An isoleucine on a strand of the target, a PqqD family protein from Eubacteriales, sits at the center of this binding site. A 91-residue minibinder pairs a strand of its own with that residue's backbone and gathers its helices around the side chain.

Target sequence: MKLNSNFITRTVDDTQILVPIGDSGFSGIATGNETAAFIINQLKTDTTPEAILDAMANEYDAPRAVLQADINEILNKLHRIGALDE

Starting binder: SDDLPLFRVIGVEDSFRKVKESGMDTTKNEALYEQMVDLIRAAVLGEKSKKKLIKGMEKVLKNVDYSHPLVVQIFSRLAKTLKKVLKALPN

This is the structural model for those sequences.
């Protein structure tokens, strides 16, 4: 899975900004914190939810269940707006 | 620092759902919402100067009908996002 090419992302300070740049069927924007930015950066290349979890576990000192919940929230929201190539 | 939510999707349909349910005609404000999204996209892509983006933002915000408090919140979030991107841009 990876980010769909009809969306572009940019990190400004501690904020991740996602905008549609093609005909994506989504009208709006998405914004995220620095944790969201980390997860979205993993999605710039083809990856899996497990690989994202492993990368987060190496970067963050938090229980894996907490990291998994964050990953699931972001993946579900990206899927809903058509921003995720599965 | 501000406690930002992990990830927030700010779509036109979801943003105006409750405003429409209150009985307000949102046609004008939805078009202005789309103009703000276009400005944010142009800022992220580096397609317009900071000066043009600021003027565009000011024009949109001047025309919004703020009679519903959720409309104030919607456009405040979009303006905050655009201002954050503008701060990172060169002149």
């Amino acid at each position: 899975m990876k980010l769909n090419s009809n969306f572009i992302t940019r990190t400004v300070d501690d904020t991740q900004i996602l905008v549609p740049i093609g005909d994506s069927g989504f009208s709006g924007i998405a914004t995220g914190n620095e944790t969201a930015a980390f997860i979205i950066n993993q999605l710039k290349t083809d990856t899996t939810p497990e690989a994202i979890l492993d990368a987060m576990a190496n970067e963050y000192d938090a229980p894996r269940a907490v990291l998994q919940a964050d990953i699931n929230e972001i993946l579900n929201k990206l899927h809903r707006i058509g921003a995720l190539d599965e | 620092s501000d406690d930002l939510p992990l990830f927030r999707v700010i779509g036109v349909e979801d943003s105006f759902r409750k405003v429409k349910e209150s009985g307000m005609d949102t046609t004008k404000n939805e078009a202005l919402y789309e103009q703000m999204v276009d400005l944010i996209r142009a800022a992220v892509l580096g397609e317009k100067s900071k000066k043009k983006l600021i003027k565009g933002m000011e024009k949109v915000l001047k025309n919004v009908d703020y009679s519903h408090p959720l409309v104030v919140q919607i456009f405040s979030r979009l303006a905050k996002t655009l201002k954050k991107v503008l701060k990172a841009l060169p002149n």

Every structure and outcome here is computed, so all statements about binding are predictions rather than measurements.

The isoleucine is target I29. Binder residues 6 to 12 run alongside target residues 27 to 33, with L6, F7 and V9 reaching toward the target's helices, while binder helices 2 and 4 cover its strands. Each mutant below is made from the best design so far, the incumbent, and compared with it. Residues belong to the binder unless marked as the target's.

## Mutant 1: L6R and R41L

The pair L6R and R41L is disfavored by the calculation. In the loop before the binder's strand, L6 lies against target T35, A36, D70, E73 and I74. Arginine leaves that patch, though it keeps the backbone hydrogen bond to target N33. On helix 2, L41 touches target V19 and I21 but cannot replace the hydrogen bond from R41 to the backbone of target P20. Either loss could matter, and the starting design remains the incumbent.

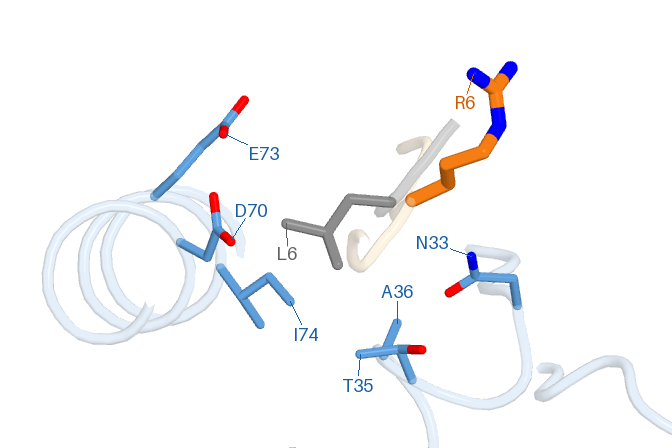
L6R beside target N33, T35, A36, D70, E73 and I74, with the old side chain in gray, the new one in orange and target residues in blue. Dashes in these pictures mark polar contacts in a single prediction; a bond that most other predictions lack is treated as absent in the text.

## Mutant 2: F7Y and T81M

With F7Y and T81M, the calculation shows no real preference, and neither is kept. Strand residue F7 sits among target A30, T31, I40, I74, K77 and L78, and tyrosine extends that reach to target G32 and A36. On helix 4, methionine meets target I17 and I29 as threonine did. Small losses elsewhere, including V37 against target I29, may offset the gains.

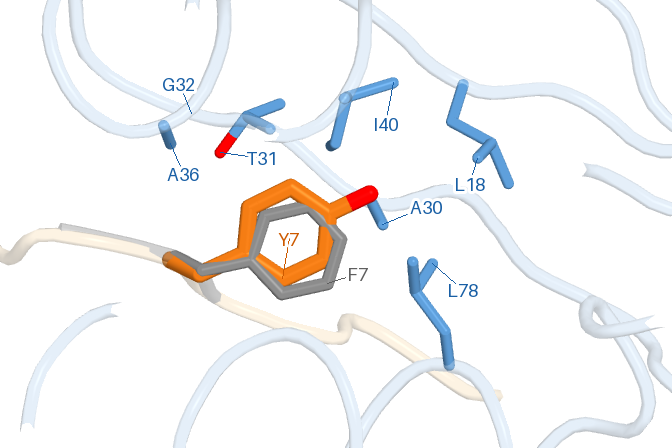
F7Y among target A30, T31, G32, A36, I40 and L78.

## Mutant 3: R8Q and V44D

Combining R8Q with V44D is strongly disfavored, and the complex can no longer be modelled reliably. R8 pairs with target T31 through its backbone, which glutamine could also do. V44, on helix 2, rests against target R10 and V19. Aspartate there is the likelier culprit: even near an arginine, a short, charged side chain is costly to withdraw from water.

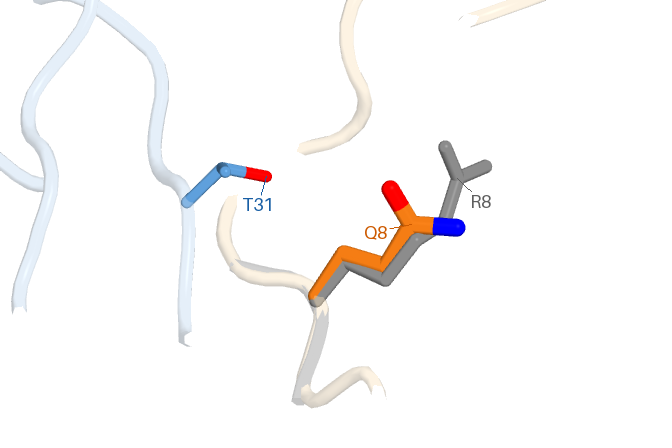
R8Q beside target T31.

## Mutant 4: L4V and R41E

L4V together with R41E is disfavored. L4 only grazes the target from its loop, and valine settles against target N33. Glutamate at 41 still touches target I21 but loses the hydrogen bond to target P20, having no donor to offer a backbone carbonyl. Mutant 1 lost the same bond, which suggests that it matters.

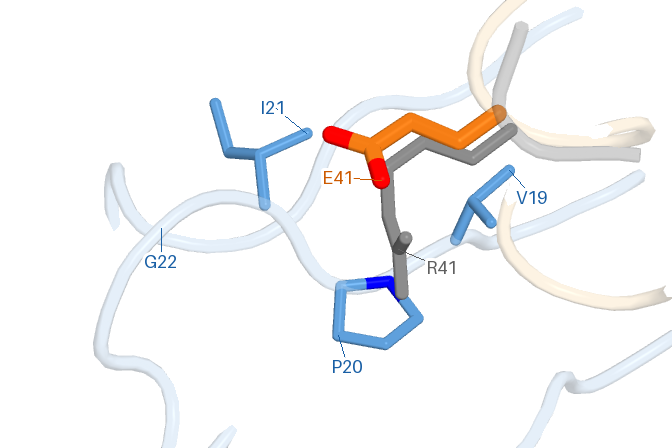
R41E near target V19, P20, I21 and G22.

## Mutant 5: L4D and V85L

The mutant carrying L4D and V85L is favored by the calculation and becomes the incumbent. On helix 4, V85 hardly reaches target V12 and I17, whereas leucine, one carbon longer, rests against target I17. D4 makes no lasting contact. Better hydrophobic packing at 85 is the natural inference, although a polar residue may also suit the loop.

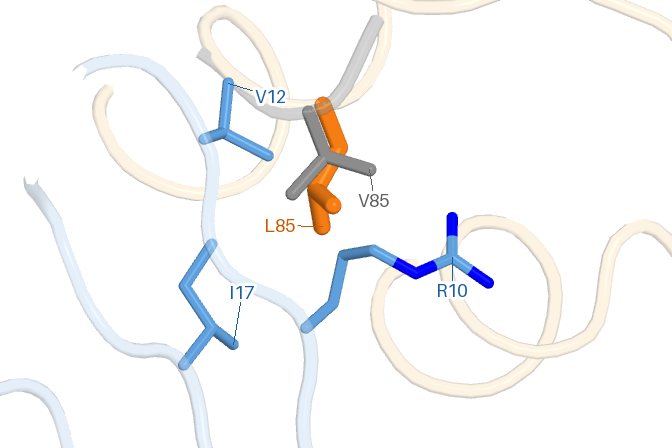
V85L with target R10, V12 and I17.

## Mutant 6: R41W and L85F

Introducing R41W and L85F gives a strongly disfavored design. Tryptophan lies on target V19 and P20, but gives up arginine's hydrogen bond and its contact with target I21. F85 touches both target V12 and I17. Meanwhile I10 no longer packs against target I29, nor Y33 against target G28, so the larger rings may be nudging the center of the interface apart.

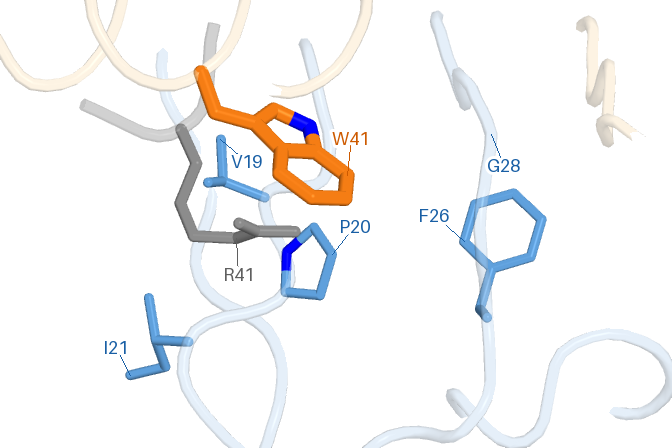
R41W among target V19, P20, I21, F26 and G28.

## Mutant 7: R8E and V12S

R8E and V12S leave the design level with the incumbent and are not carried forward. Position 8 still bonds to target T31, and position 12, on helix 1, to target S27. Both bonds join backbone to backbone, which probably explains why even a charge reversal is tolerated.

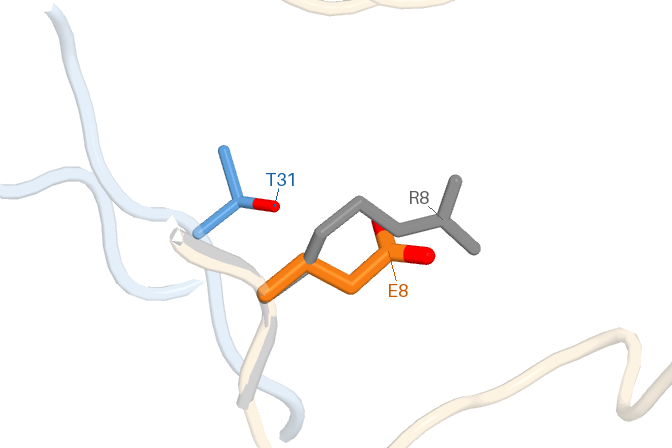
R8E beside target T31.

## Mutant 8: P5A and R8V

For P5A with R8V, the calculation is indifferent, and the incumbent stands. Alanine in the loop brushes target N33 as lightly as proline did. Valine, well suited to strands, preserves the pairing with target T31. V9 slips away from target I81 at no evident cost.

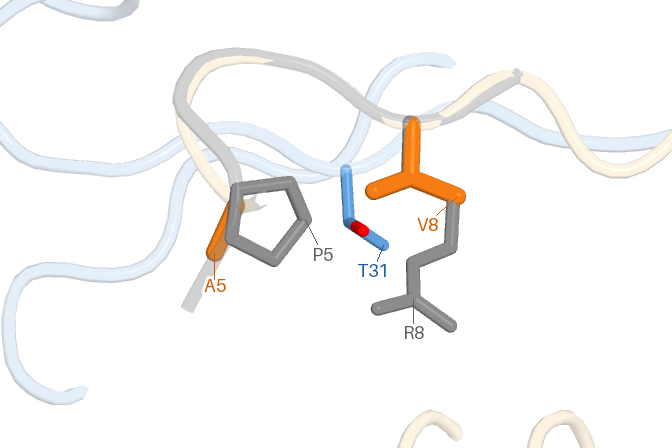
R8V and P5A, shown with target T31.

## Mutant 9: F7Y and A43E

F7Y and A43E are together neither favored nor disfavored, so both are set aside. Tyrosine again adds target G32 and A36 to its neighbors. On helix 2, where A43 made no stable contact, glutamate forms a salt bridge with target R10. Surface salt bridges compete with water and often yield little, and any benefit may be cancelled as V9 leaves target I81 and V37 leaves target I29.

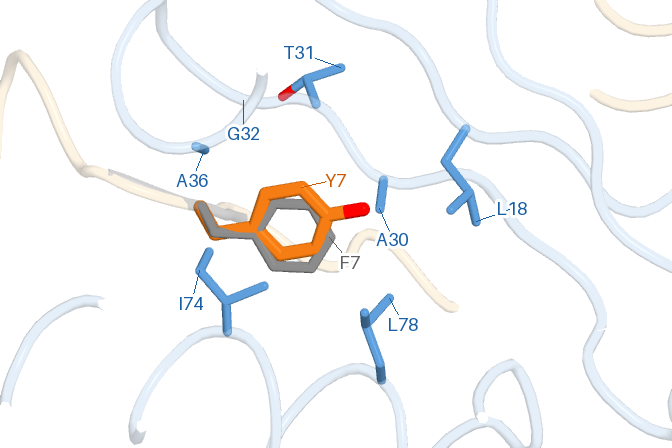
F7Y among target A30, T31, G32, A36, I74 and L78.

## Mutant 10: I10S and L85E

The changes I10S and L85E are heavily disfavored, leaving no dependable placement of the binder. In the incumbent, I10 both pairs with and packs against target I29, while L85 covers target I17. Serine could keep the backbone bond but offers little nonpolar surface, and glutamate would set a charge against an isoleucine. Either could undermine the hydrophobic center.

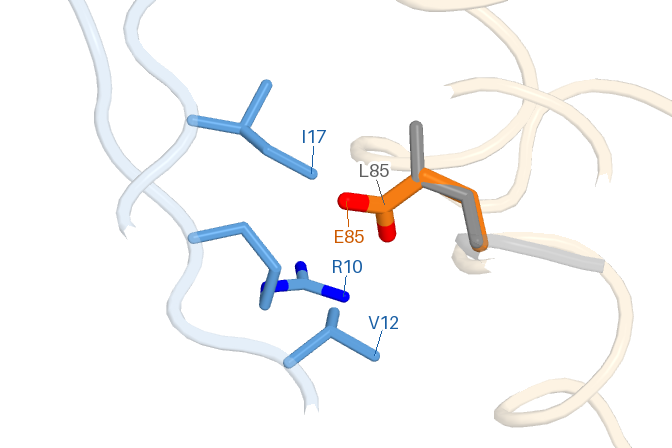
L85E laid onto the incumbent's pose, with target R10, V12 and I17.

## Mutant 11: V44W and L85Y

V44W with L85Y is disfavored by a wide margin, and no trustworthy model of the complex emerges. V44 normally fits against target R10 and V19, and L85 against target I17. Large aromatic rings may not fit between these helices and the target's strands, but without a reliable structure that remains a conjecture.

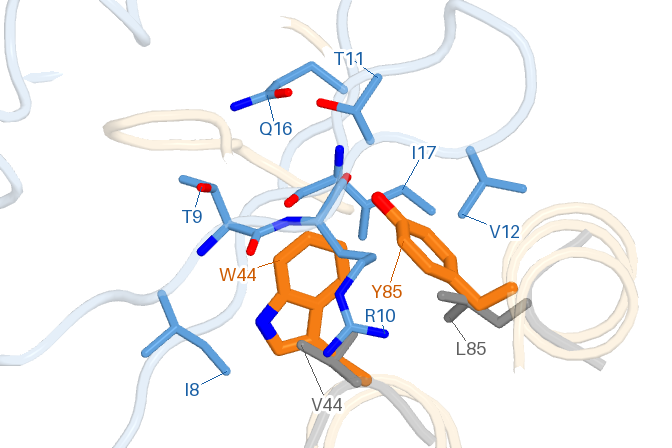
V44W and L85Y laid onto the incumbent's pose, with target I8, R10, V12 and I17.

## Mutant 12: Y33F and S76G

Y33F and S76G are strongly favored by the calculation, and both pass into the new incumbent. The contacts do not explain why. On helix 2, phenylalanine lies against target G28 just as tyrosine did, and position 76 on helix 4 has no persistent contact before or after. Removing a hydroxyl may make the ring easier to bury, or the binder's own fold may adjust, but neither change can be credited alone.

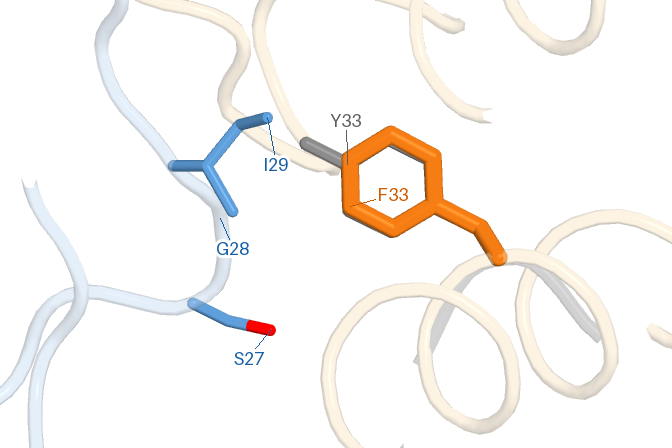
Y33F beside target S27, G28 and I29.

## Mutant 13: L6D and R8K

L6D paired with R8K comes out about even with the incumbent and is not retained. K8 keeps the backbone bond to target T31. D6 holds on to target N33 but abandons leucine's patch on the target's helices. New loop contacts, D3 with target Y60 and D4 with target N33, may compensate, although D4 also nears the like charge of target D70. Leucine's packing here appears to be replaceable.

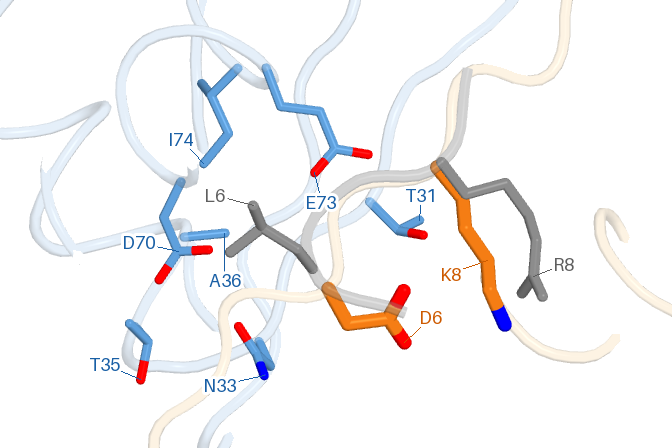
L6D and R8K with target T31, N33, T35, A36, D70, E73 and I74.

## Mutant 14: L6R and A43I

Given L6R and A43I, the calculation disfavors the mutant. Arginine trades leucine's packing for salt bridges with target D70 and E73, while I43, like alanine, only skims target R10. Lost packing seems an incomplete explanation, since aspartate at 6 was tolerated. Shifts nearby may contribute: D4 pairs with target K77 but approaches the negative charge of target E73, and V9 loses target K77.

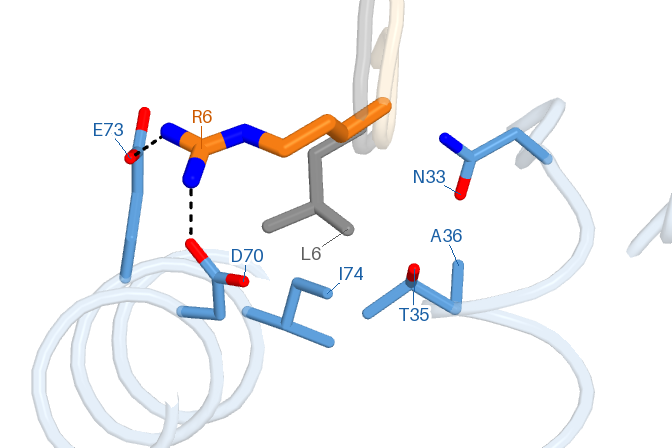
L6R with target N33, T35, A36, D70, E73 and I74.

## Mutant 15: P5V and E34L

P5V and E34L make little difference to the calculation, and the incumbent stays. Position 5 remains at the fringe of target N33. On helix 2, leucine cannot make the hydrogen bond that E34 formed with target S27, which suggests that this bond contributes little.

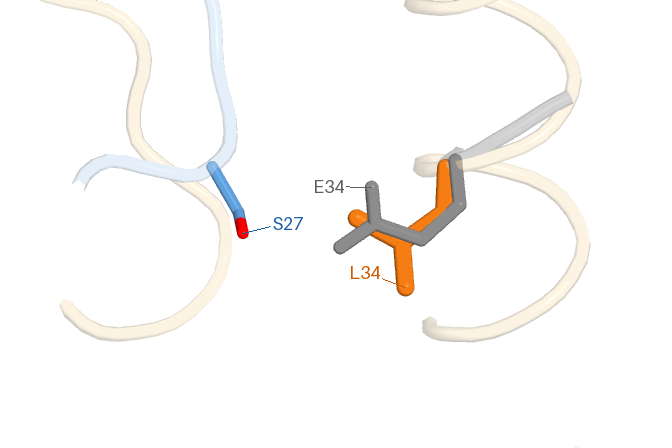
E34L beside target S27.

## Mutant 16: K87N and A88L

The outcome for K87N with A88L is neutral, and neither is adopted. Both lie on helix 4, where position 87 does not engage the target in either form. L88 packs against target V12, as K84 and L85 now do, while K84 loses its packing on target T15. More nonpolar contact at this edge brings no clear predicted gain.

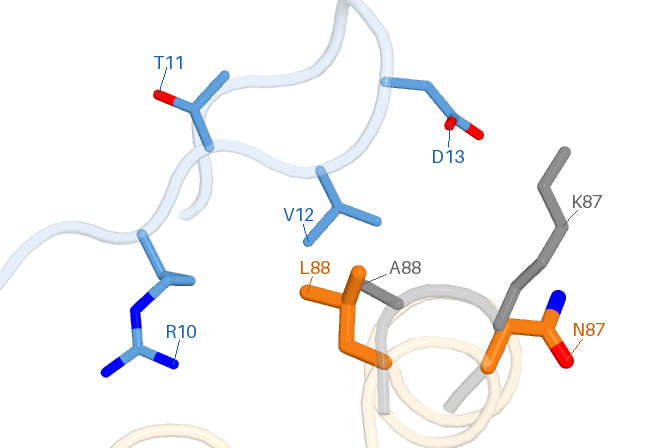
A88L and K87N near target R10, T11, V12 and D13.

## Mutant 17: F7Y and L89A

F7Y, this time with L89A, roughly ties with the incumbent and is not kept. Tyrosine retains the contacts of phenylalanine and adds target G32, while packing fades between V9 and target I81 and between K84 and target T15. Loop position 89 has no regular partner on the target. With three different companion changes, tyrosine has now looked acceptable but no better.

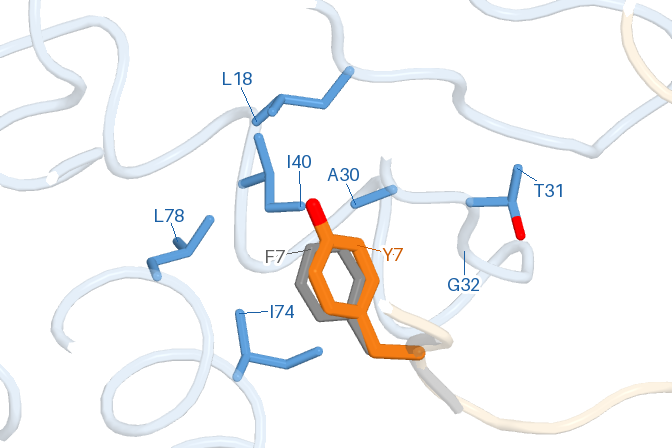
F7Y among target A30, T31, G32, I40, I74 and L78.

## Mutant 18: V37Y and L45W

Placing V37Y and L45W on helix 2 is sharply disfavored. V37 fits over target G28 and I29, whereas tyrosine leaves the isoleucine and spreads toward target P20 and S27. W45 touches target I8 and I21 as leucine did, but R41 loses its contact with target I21. Crowding along this helix face is a plausible cause.

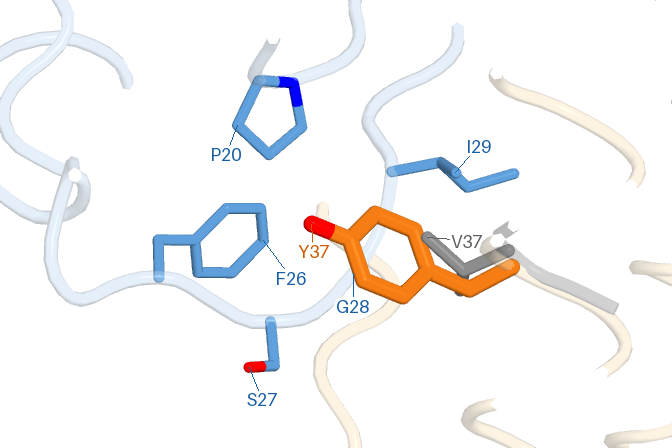
V37Y among target P20, F26, S27, G28 and I29.

## Mutant 19: V9L and I10V

V9L and I10V, both in the strand, are judged on a par with the incumbent, which is retained. L9 keeps target K77 and I81 but loses target F26. V10 preserves both the backbone bond and the packing with target I29, so modest aliphatic exchanges seem tolerable here.

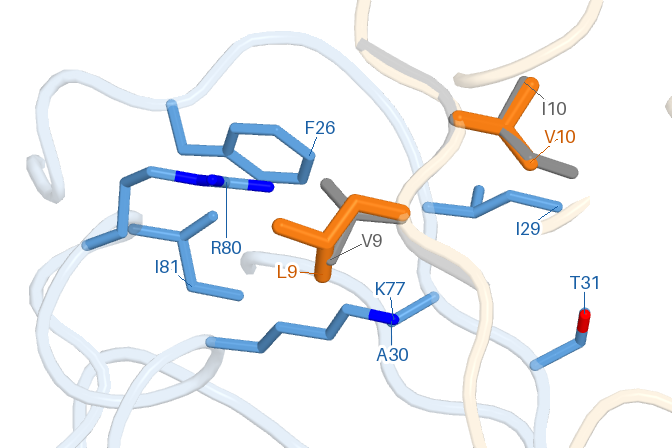
V9L and I10V with target F26, I29, K77 and I81.

## What the target wants

The best design is mutant 12, which carries L4D, Y33F, S76G and V85L and is strongly favored over the start, with a confidently predicted interface.

Final binder: SDDDPLFRVIGVEDSFRKVKESGMDTTKNEALFEQMVDLIRAAVLGEKSKKKLIKGMEKVLKNVDYSHPLVVQIFGRLAKTLKKLLKALPN

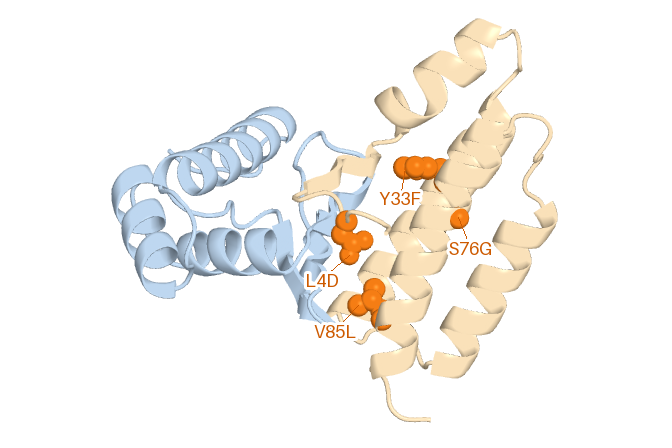
The final complex, with the target in pale blue, the binder in pale orange and side chains that differ from the start as orange spheres.

The predictions favor a binder whose backbone at positions 6, 8, 10 and 12 pairs with target N33, T31, I29 and S27. Side chains at 8 and 12 can vary. Position 7 suits phenylalanine or tyrosine, lodged between the target's strand and helices, and positions 9 and 10 suit aliphatic residues. At 6, leucine or aspartate serves, whereas both mutants with arginine are disfavored.

Across the target's strands, the predictions favor closely fitted, mostly nonpolar side chains: I10, V37, I40, L78 and T81 around target I29, F33 over target G28, V44 against target R10 and V19, L45 against target I8 and I21, and L85 on target I17. Arginine is the preferred residue at 41, probably for its hydrogen bond to the backbone of target P20.

Because the changes come in pairs, blame for any one is an inference. Even so, the predictions argue against aromatic bulk at 37, 41, 44, 45 and 85, negative charge at 41, 44 and 85, and a small polar residue at 10. Added salt bridges at the rim show no predicted advantage.